Mutating a nanobody against an archaeal dinitrogenase iron-molybdenum cofactor biosynthesis domain-containing protein

Target sequence: MKILISLEDNNNLDSKLSNHFGTCNFFAIYDTVLKELKIIKNYLDHNSSKSPVDQILENNIDTVFSKGMGKKAIDLFVEKNIILKTGDYNFLKEVIENIADLKDLNTPCKH

Starting nanobody: QVQLVESGGGLVQAGGSLRLSCAASGSISRIYRMGWYRQAPGKERELVAAIFIENGIPYYADSVKGRFTISRDNAKNTVYLQMNSLKPEDTAVYYCAASHRYSNKLYWGQGTQVTVSS

Folding the sequences together gives this model.
């Protein structure tokens, strides 16, 4: 599994989770097979000819974790058959530690 | 294993309607989303509509919005696609698909032919 996790800041495993996919400042990309973690600044920019979702999917992501996500983003990920996960956590390390028990994200946030 | 059985395809004139059904059986607790893909001759398979099994929130491709409606009956583990105002461009084999809860692998039905004559 290669999971993208929306983050508020960049503090390695102590990074805070973002409350909304659309306003996150950073992404964690975690490969559960290779046990490799990287954190990138959110460069989702509307100046690109590619959609923000397509730019993310260039990293061969199969799963996205966020505490909240709007309907437009959910639809784009559904179209690409991406698994959407959520959970009541505060830090990146908690998501990684509980990766087998993450909840399904299927309800858009209201924003 | 999940088994998907489609029904409801056929021949219809443009402007007509069809209703597709897909019954799921087997390890159905692992299903996250169900939906319909279609494939016309010489074209890639494309997602038409999908529905989250837990809460019934739908997705529609732009080409079918306002004409197609996806729905579910969780008691029967069945998903329906109501196809209205059919166009010749809708002619394809329609495949029921189910997404696994912990893998991006899809389970597939055998497909049902929909033919829309002009």
């Amino acid at each position: 599994m290669k999971i993208l996790i929306s983050l508020e800041d960049n503090n390695n495993l102590d990074s805070k989770l973002s409350n909304h996919f659309g306003t996150c400042n950073f992404f964690a990309i975690y490969d559960t097979v290779l046990k490799e973690l990287k954190i990138i600044k959110n460069y989702l920019d509307h100046n690109s000819s590619k959609s923000p979702v397509d730019q993310i999917l260039e990293n061969n992501i199969d799963t996205v974790f966020s505490k909240g996500m709007g309907k437009k983003a959910i639809d784009l990920f559904v179209e690409k058959n991406i698994i959407l996960k959520t959970g009541d956590y505060n830090f990146l390390k908690e998501v990684i530690e509980n990766i087998a028990d993450l909840k399904d994200l299927n309800t858009p946030c209201k924003h | 294993q999940v088994q998907l059985v489609e029904s409801g395809g056929g021949l219809v004139q443009a402007g007509g309607s069809l209703r597709l059904s897909c019954a799921a059986s087997g390890s159905i607790s692992r299903i996250y989303r169900m939906g319909w893909y279609r494939q016309a001759p010489g074209k890639e398979r494309e997602l038409v509509a999908a529905i989250f099994i837990e809460n019934g929130i739908p997705y529609y491709a732009d080409s079918v919005k306002g004409r197609f409606t996806i729905s579910r009956d969780n008691a029967k583990n069945t998903v329906y696609l109501q196809m209205n105002s059919l166009k010749p461009e809708d002619t394809a084999v329609y495949y029921c698909a189910a997404s696994h809860r912990y893998s991006n692998k899809l389970y597939w039905g055998q497909g049902t032919q929909v033919t829309v004559s002009s």

The site spans a target helix (K71 to K80), the following loop and strand (N81 to K85), and loop residues including D62 and D104 to P108. Numbering is sequential along each chain, not by an antibody scheme. All structures and outcomes here are computed predictions, untested by experiment. Each design mutates the best design so far and is compared with it.

The first design combines P58T in CDR2 with N104G in CDR3 and is strongly disfavored by the calculation. Originally, the backbones of P58 and N104 hydrogen-bond to target K71 and N81, respectively. The variant has no reliable pose, perhaps because losing proline and gaining glycine loosens the loops.

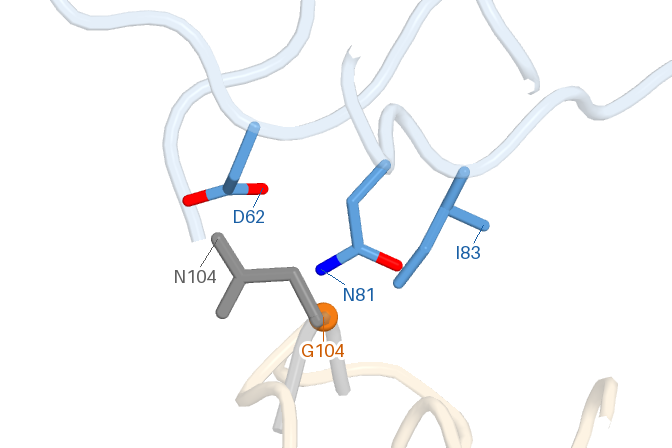
N104G, with the old side chain gray, the new one orange, and target D62, N81 and I83 blue. Dashes in these pictures mark polar contacts in a single prediction; the text counts only contacts that most of the models share.

L106Y, in CDR3, underperforms badly in silico. The leucine rests against target N81, whereas the tyrosine variant cannot be placed with confidence. A larger, rigid ring may not fit there.

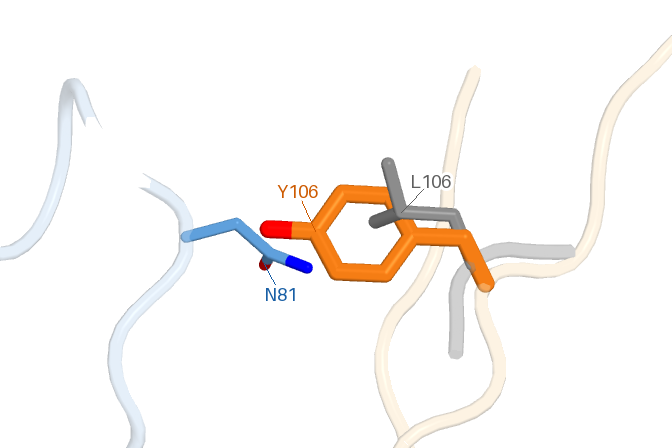
L106Y overlaid on the earlier pose, beside target N81.

Y59R in CDR2 with Y102F in CDR3 is also heavily disfavored. Y59 lies across target D75, V78 and E79 and hydrogen-bonds to E79, while Y102 only grazes the strand. Arginine might seem suited to this acidic patch, yet no dependable pose emerges.

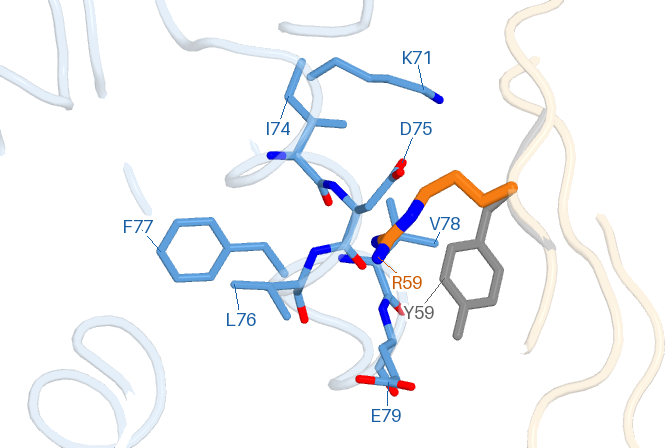
Y59R overlaid on the earlier pose, near target D75, V78 and E79.

Y32S, in CDR1, outperforms the starting nanobody in silico and is carried forward. The tyrosine contacts target I83 and D104 and hydrogen-bonds to the backbone of L84 and L105; serine merely brushes D104. Lost contacts do not explain a gain, though a small residue may relieve crowding.

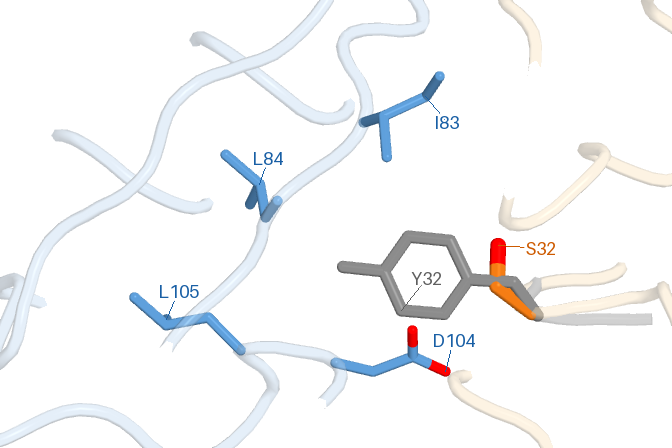
Y32S with target I83, L84, D104 and L105.

The calculation strongly disfavors E54R, in CDR2. E54 sits near the similarly charged target D104, so reversing its charge looks attractive, but it also hydrogen-bonds to target N106. With arginine the pose becomes uncertain, suggesting that this bond or the shorter side chain matters more than the repulsion.

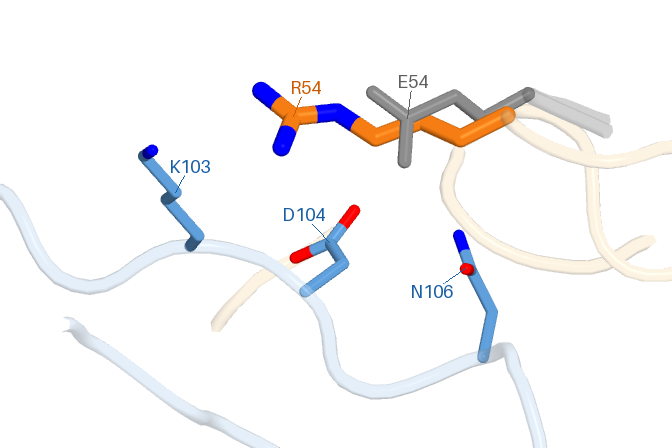
E54R overlaid on the earlier pose, near target K103, D104 and N106.

I57V in CDR2 with N104Q in CDR3 is favored, and both join Y32S in the best design so far. V57 settles against target P108, which isoleucine only skims. Q104 retains the contacts with target D62 and N81 and adds a hydrogen bond to the N81 backbone, plausibly through its longer reach. Either mutation could account for the gain.

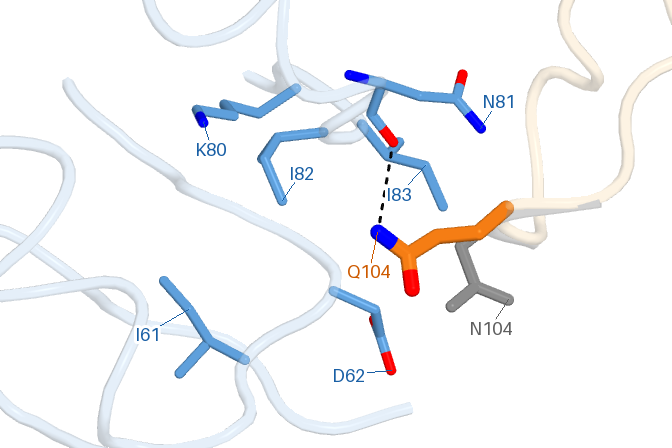
N104Q with target D62, K80 and N81.

S32K, in CDR1, underperforms by a wide margin. Serine lightly touches target D104, and lysine could in principle pair with that acid, but no convincing pose results. This fits a preference for a small residue here.

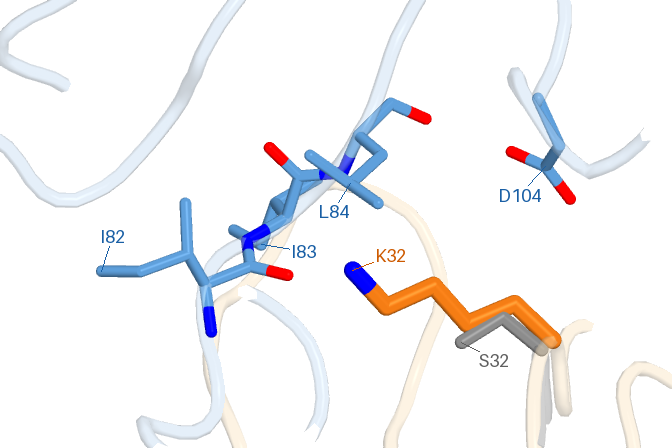
S32K overlaid on the earlier pose, near target I83, L84 and D104.

Pairing Y59D with Y102Q is sharply disfavored, leaving the pose unresolved. Aspartate removes the ring that covers the target helix and would bring negative charge near D75 and E79. That is a plausible cause, although the change at the peripheral Y102 may contribute.

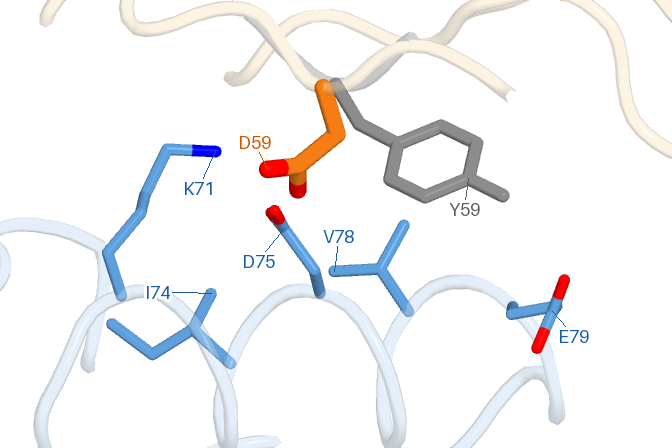
Y59D overlaid on the earlier pose, near target D75, V78 and E79.

F52T, in CDR2, greatly underperforms in silico. Phenylalanine nestles against target I74, V78 and N106, a largely hydrophobic patch. Threonine is probably too small and polar to cover it, and the variant finds no reliable placement.

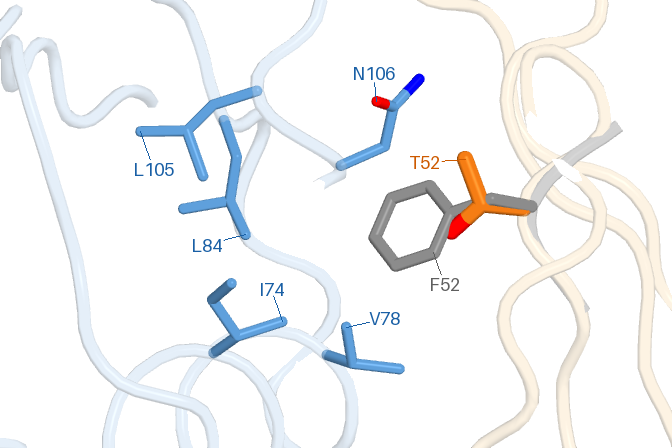
F52T overlaid on the earlier pose, near target I74, V78 and N106.

F52W is disfavored too, though less severely. Tryptophan contacts target D104 and N106 but leaves I74 and V78. The nanobody also loses the hydrogen bonds from R33 to target I82 and from S99 to target N81, along with V57's contact with target P108. The bigger ring seems to disturb the wider fit.

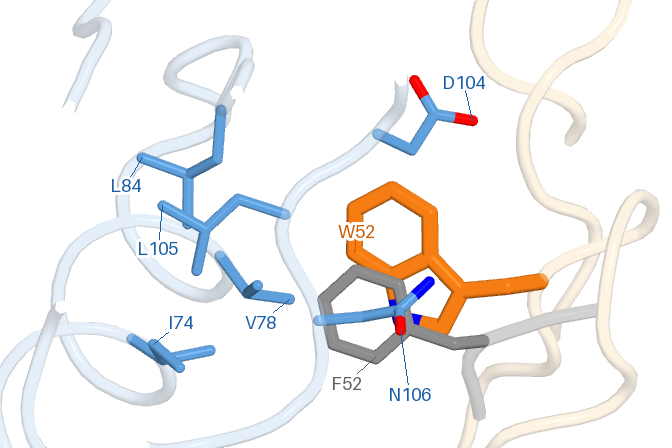
F52W with target I74, V78, D104 and N106.

A design carrying Y59S in CDR2 and R101Y in CDR3 is strongly disfavored and has no trustworthy pose. Serine lacks the ring that lies on the helix, and tyrosine cannot reproduce R101's salt bridge with target D104. The two costs cannot be separated.

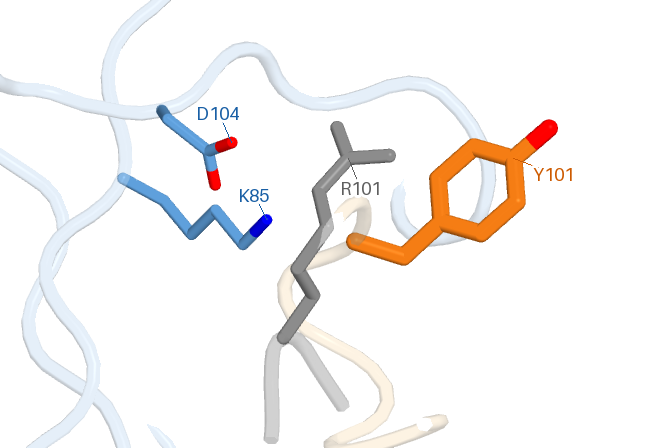
R101Y with target K85 and D104.

R33N in CDR1, together with the reversion Q104N, underperforms in silico. R33 normally leans on target V78 and hydrogen-bonds to the I82 backbone, while Q104 engages target D62 and N81. The variant docks differently, with N33 against target L13 and N104 against target F91, so the shorter side chains may fail to hold the original orientation.

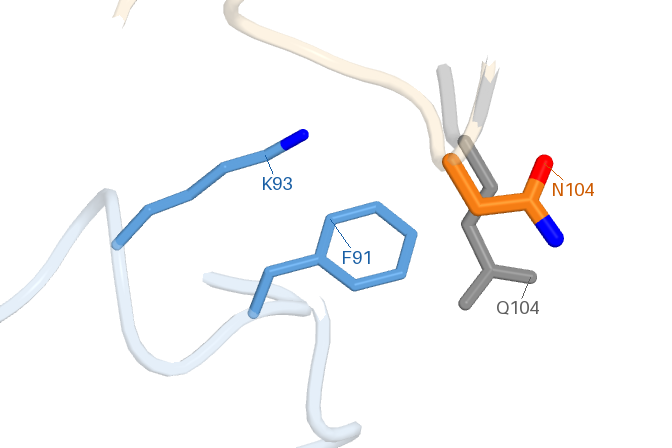
Q104N with target F91 and K93, the earlier nanobody overlaid on the new pose.

Y102H, in CDR3, makes essentially no difference to the calculation and is not kept. Tyrosine skims target M1, I83 and K85, and histidine still skims the latter two, consistent with an edge position that tolerates another ring.

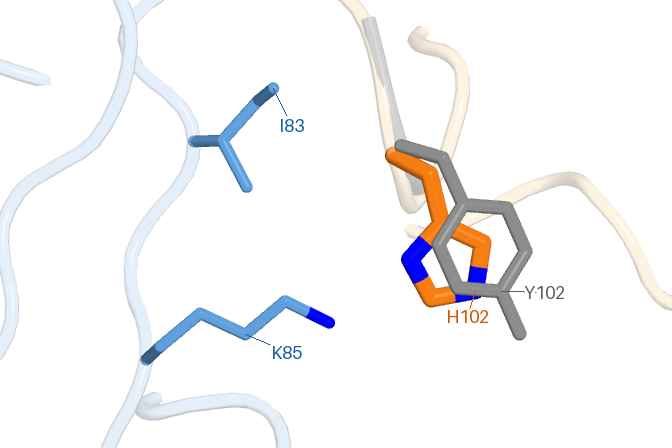
Y102H with target I83 and K85.

Combining F52I and Y59N in CDR2 is heavily disfavored, and no clear pose is predicted. Both original rings meet the target helix around V78. Their smaller replacements probably leave it poorly covered.

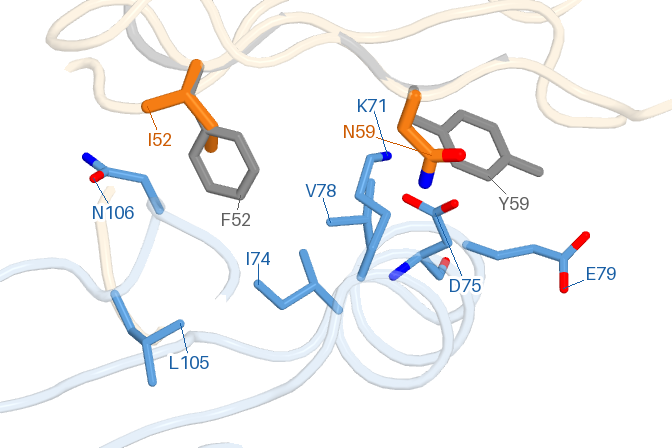
F52I and Y59N overlaid on the earlier pose, near target I74, V78 and E79.

N55I in CDR2 with S103M in CDR3 underperforms severely. Isoleucine still touches target N106 and T107 but cannot make asparagine's hydrogen bonds to them; methionine, like serine, hardly reaches target I83. Elsewhere, R33 gains a hydrogen bond to target N81, but Q104's backbone loses its own, and V57 no longer rests on target P108. The polar contacts of N55 look like the main loss, though this pair cannot prove it.

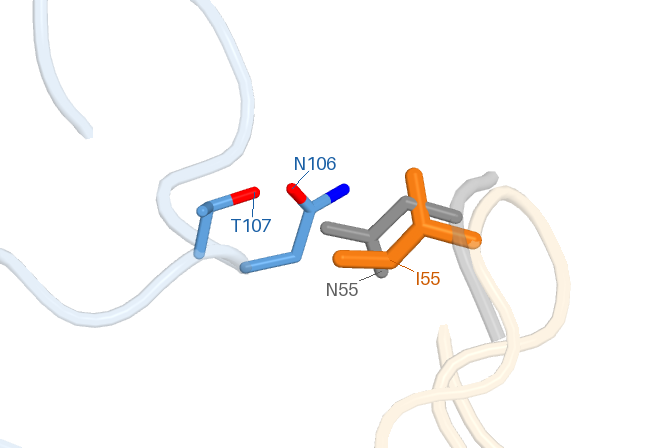
N55I with target N106 and T107.

The calculation strongly disfavors Y59I with S103R. Isoleucine keeps contact with target D75 and V78 but gives up E79 and its hydrogen bond, while R103 remains marginal. Framework L47 loses its packing against target V78, as does V57 against target P108, and Q104's backbone bond to target N81 disappears. Hydrophobicity alone seems insufficient at position 59.

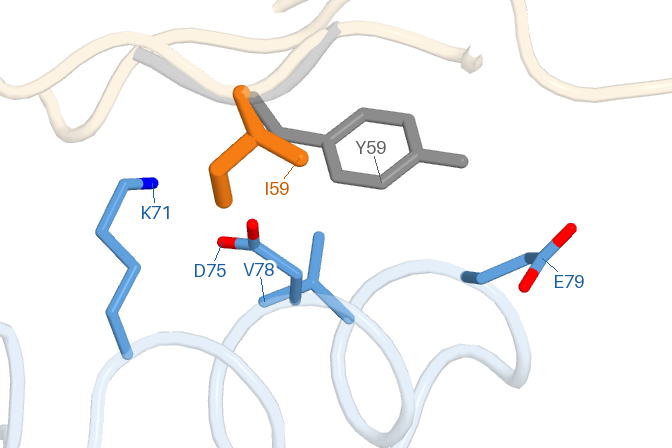
Y59I with target K71, D75, V78 and E79.

A50G in CDR2 with Y102F in CDR3 greatly underperforms in silico, without a credible pose. A50 only grazes target V78, and Y102 is similarly peripheral, so the contacts do not explain the result. Glycine may make the base of CDR2 too flexible.

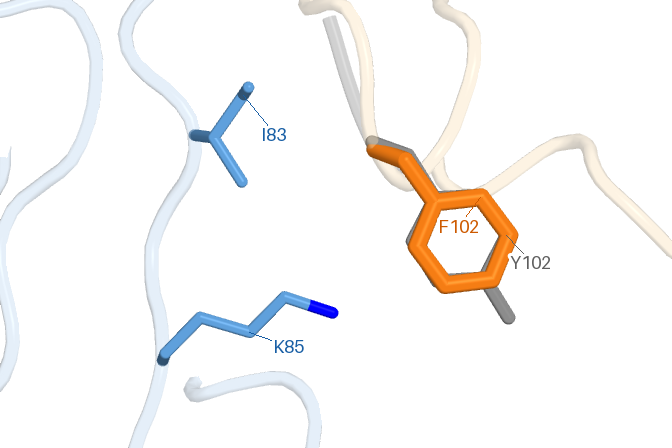
Y102F overlaid on the earlier pose, near target I83 and K85.

The best design overall carries Y32S, I57V and N104Q. It far outperforms the starting nanobody in silico, and its interface is predicted with confidence.

Final sequence: QVQLVESGGGLVQAGGSLRLSCAASGSISRISRMGWYRQAPGKERELVAAIFIENGVPYYADSVKGRFTISRDNAKNTVYLQMNSLKPEDTAVYYCAASHRYSQKLYWGQGTQVTVSS

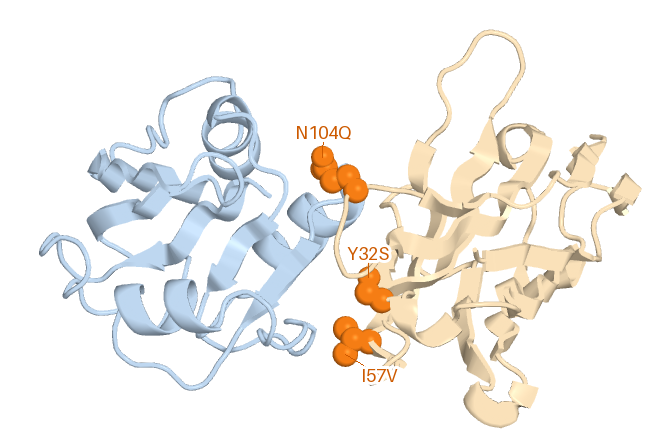
The final complex, with the target pale blue, the nanobody pale orange and the mutated side chains as orange spheres.

Against this target, the predictions favor a nanobody that surrounds target V78 with R33, L47, F52 and Y59. Phenylalanine suits position 52 better than either threonine or tryptophan. Position 59 appears to need tyrosine's ring and its hydrogen bond to target E79, although every replacement comes with a second mutation.

Around this core, the favored designs keep polar partners: E54 and N55 for target N106, R101 for target D104, and S99 for target N81, with leucine rather than tyrosine at nanobody position 106. The calculation also prefers a small serine at 32, and V57 and Q104 as a pair. It argues against shrinking the central aromatic residues, and against introducing a positive charge merely because a target acid lies nearby.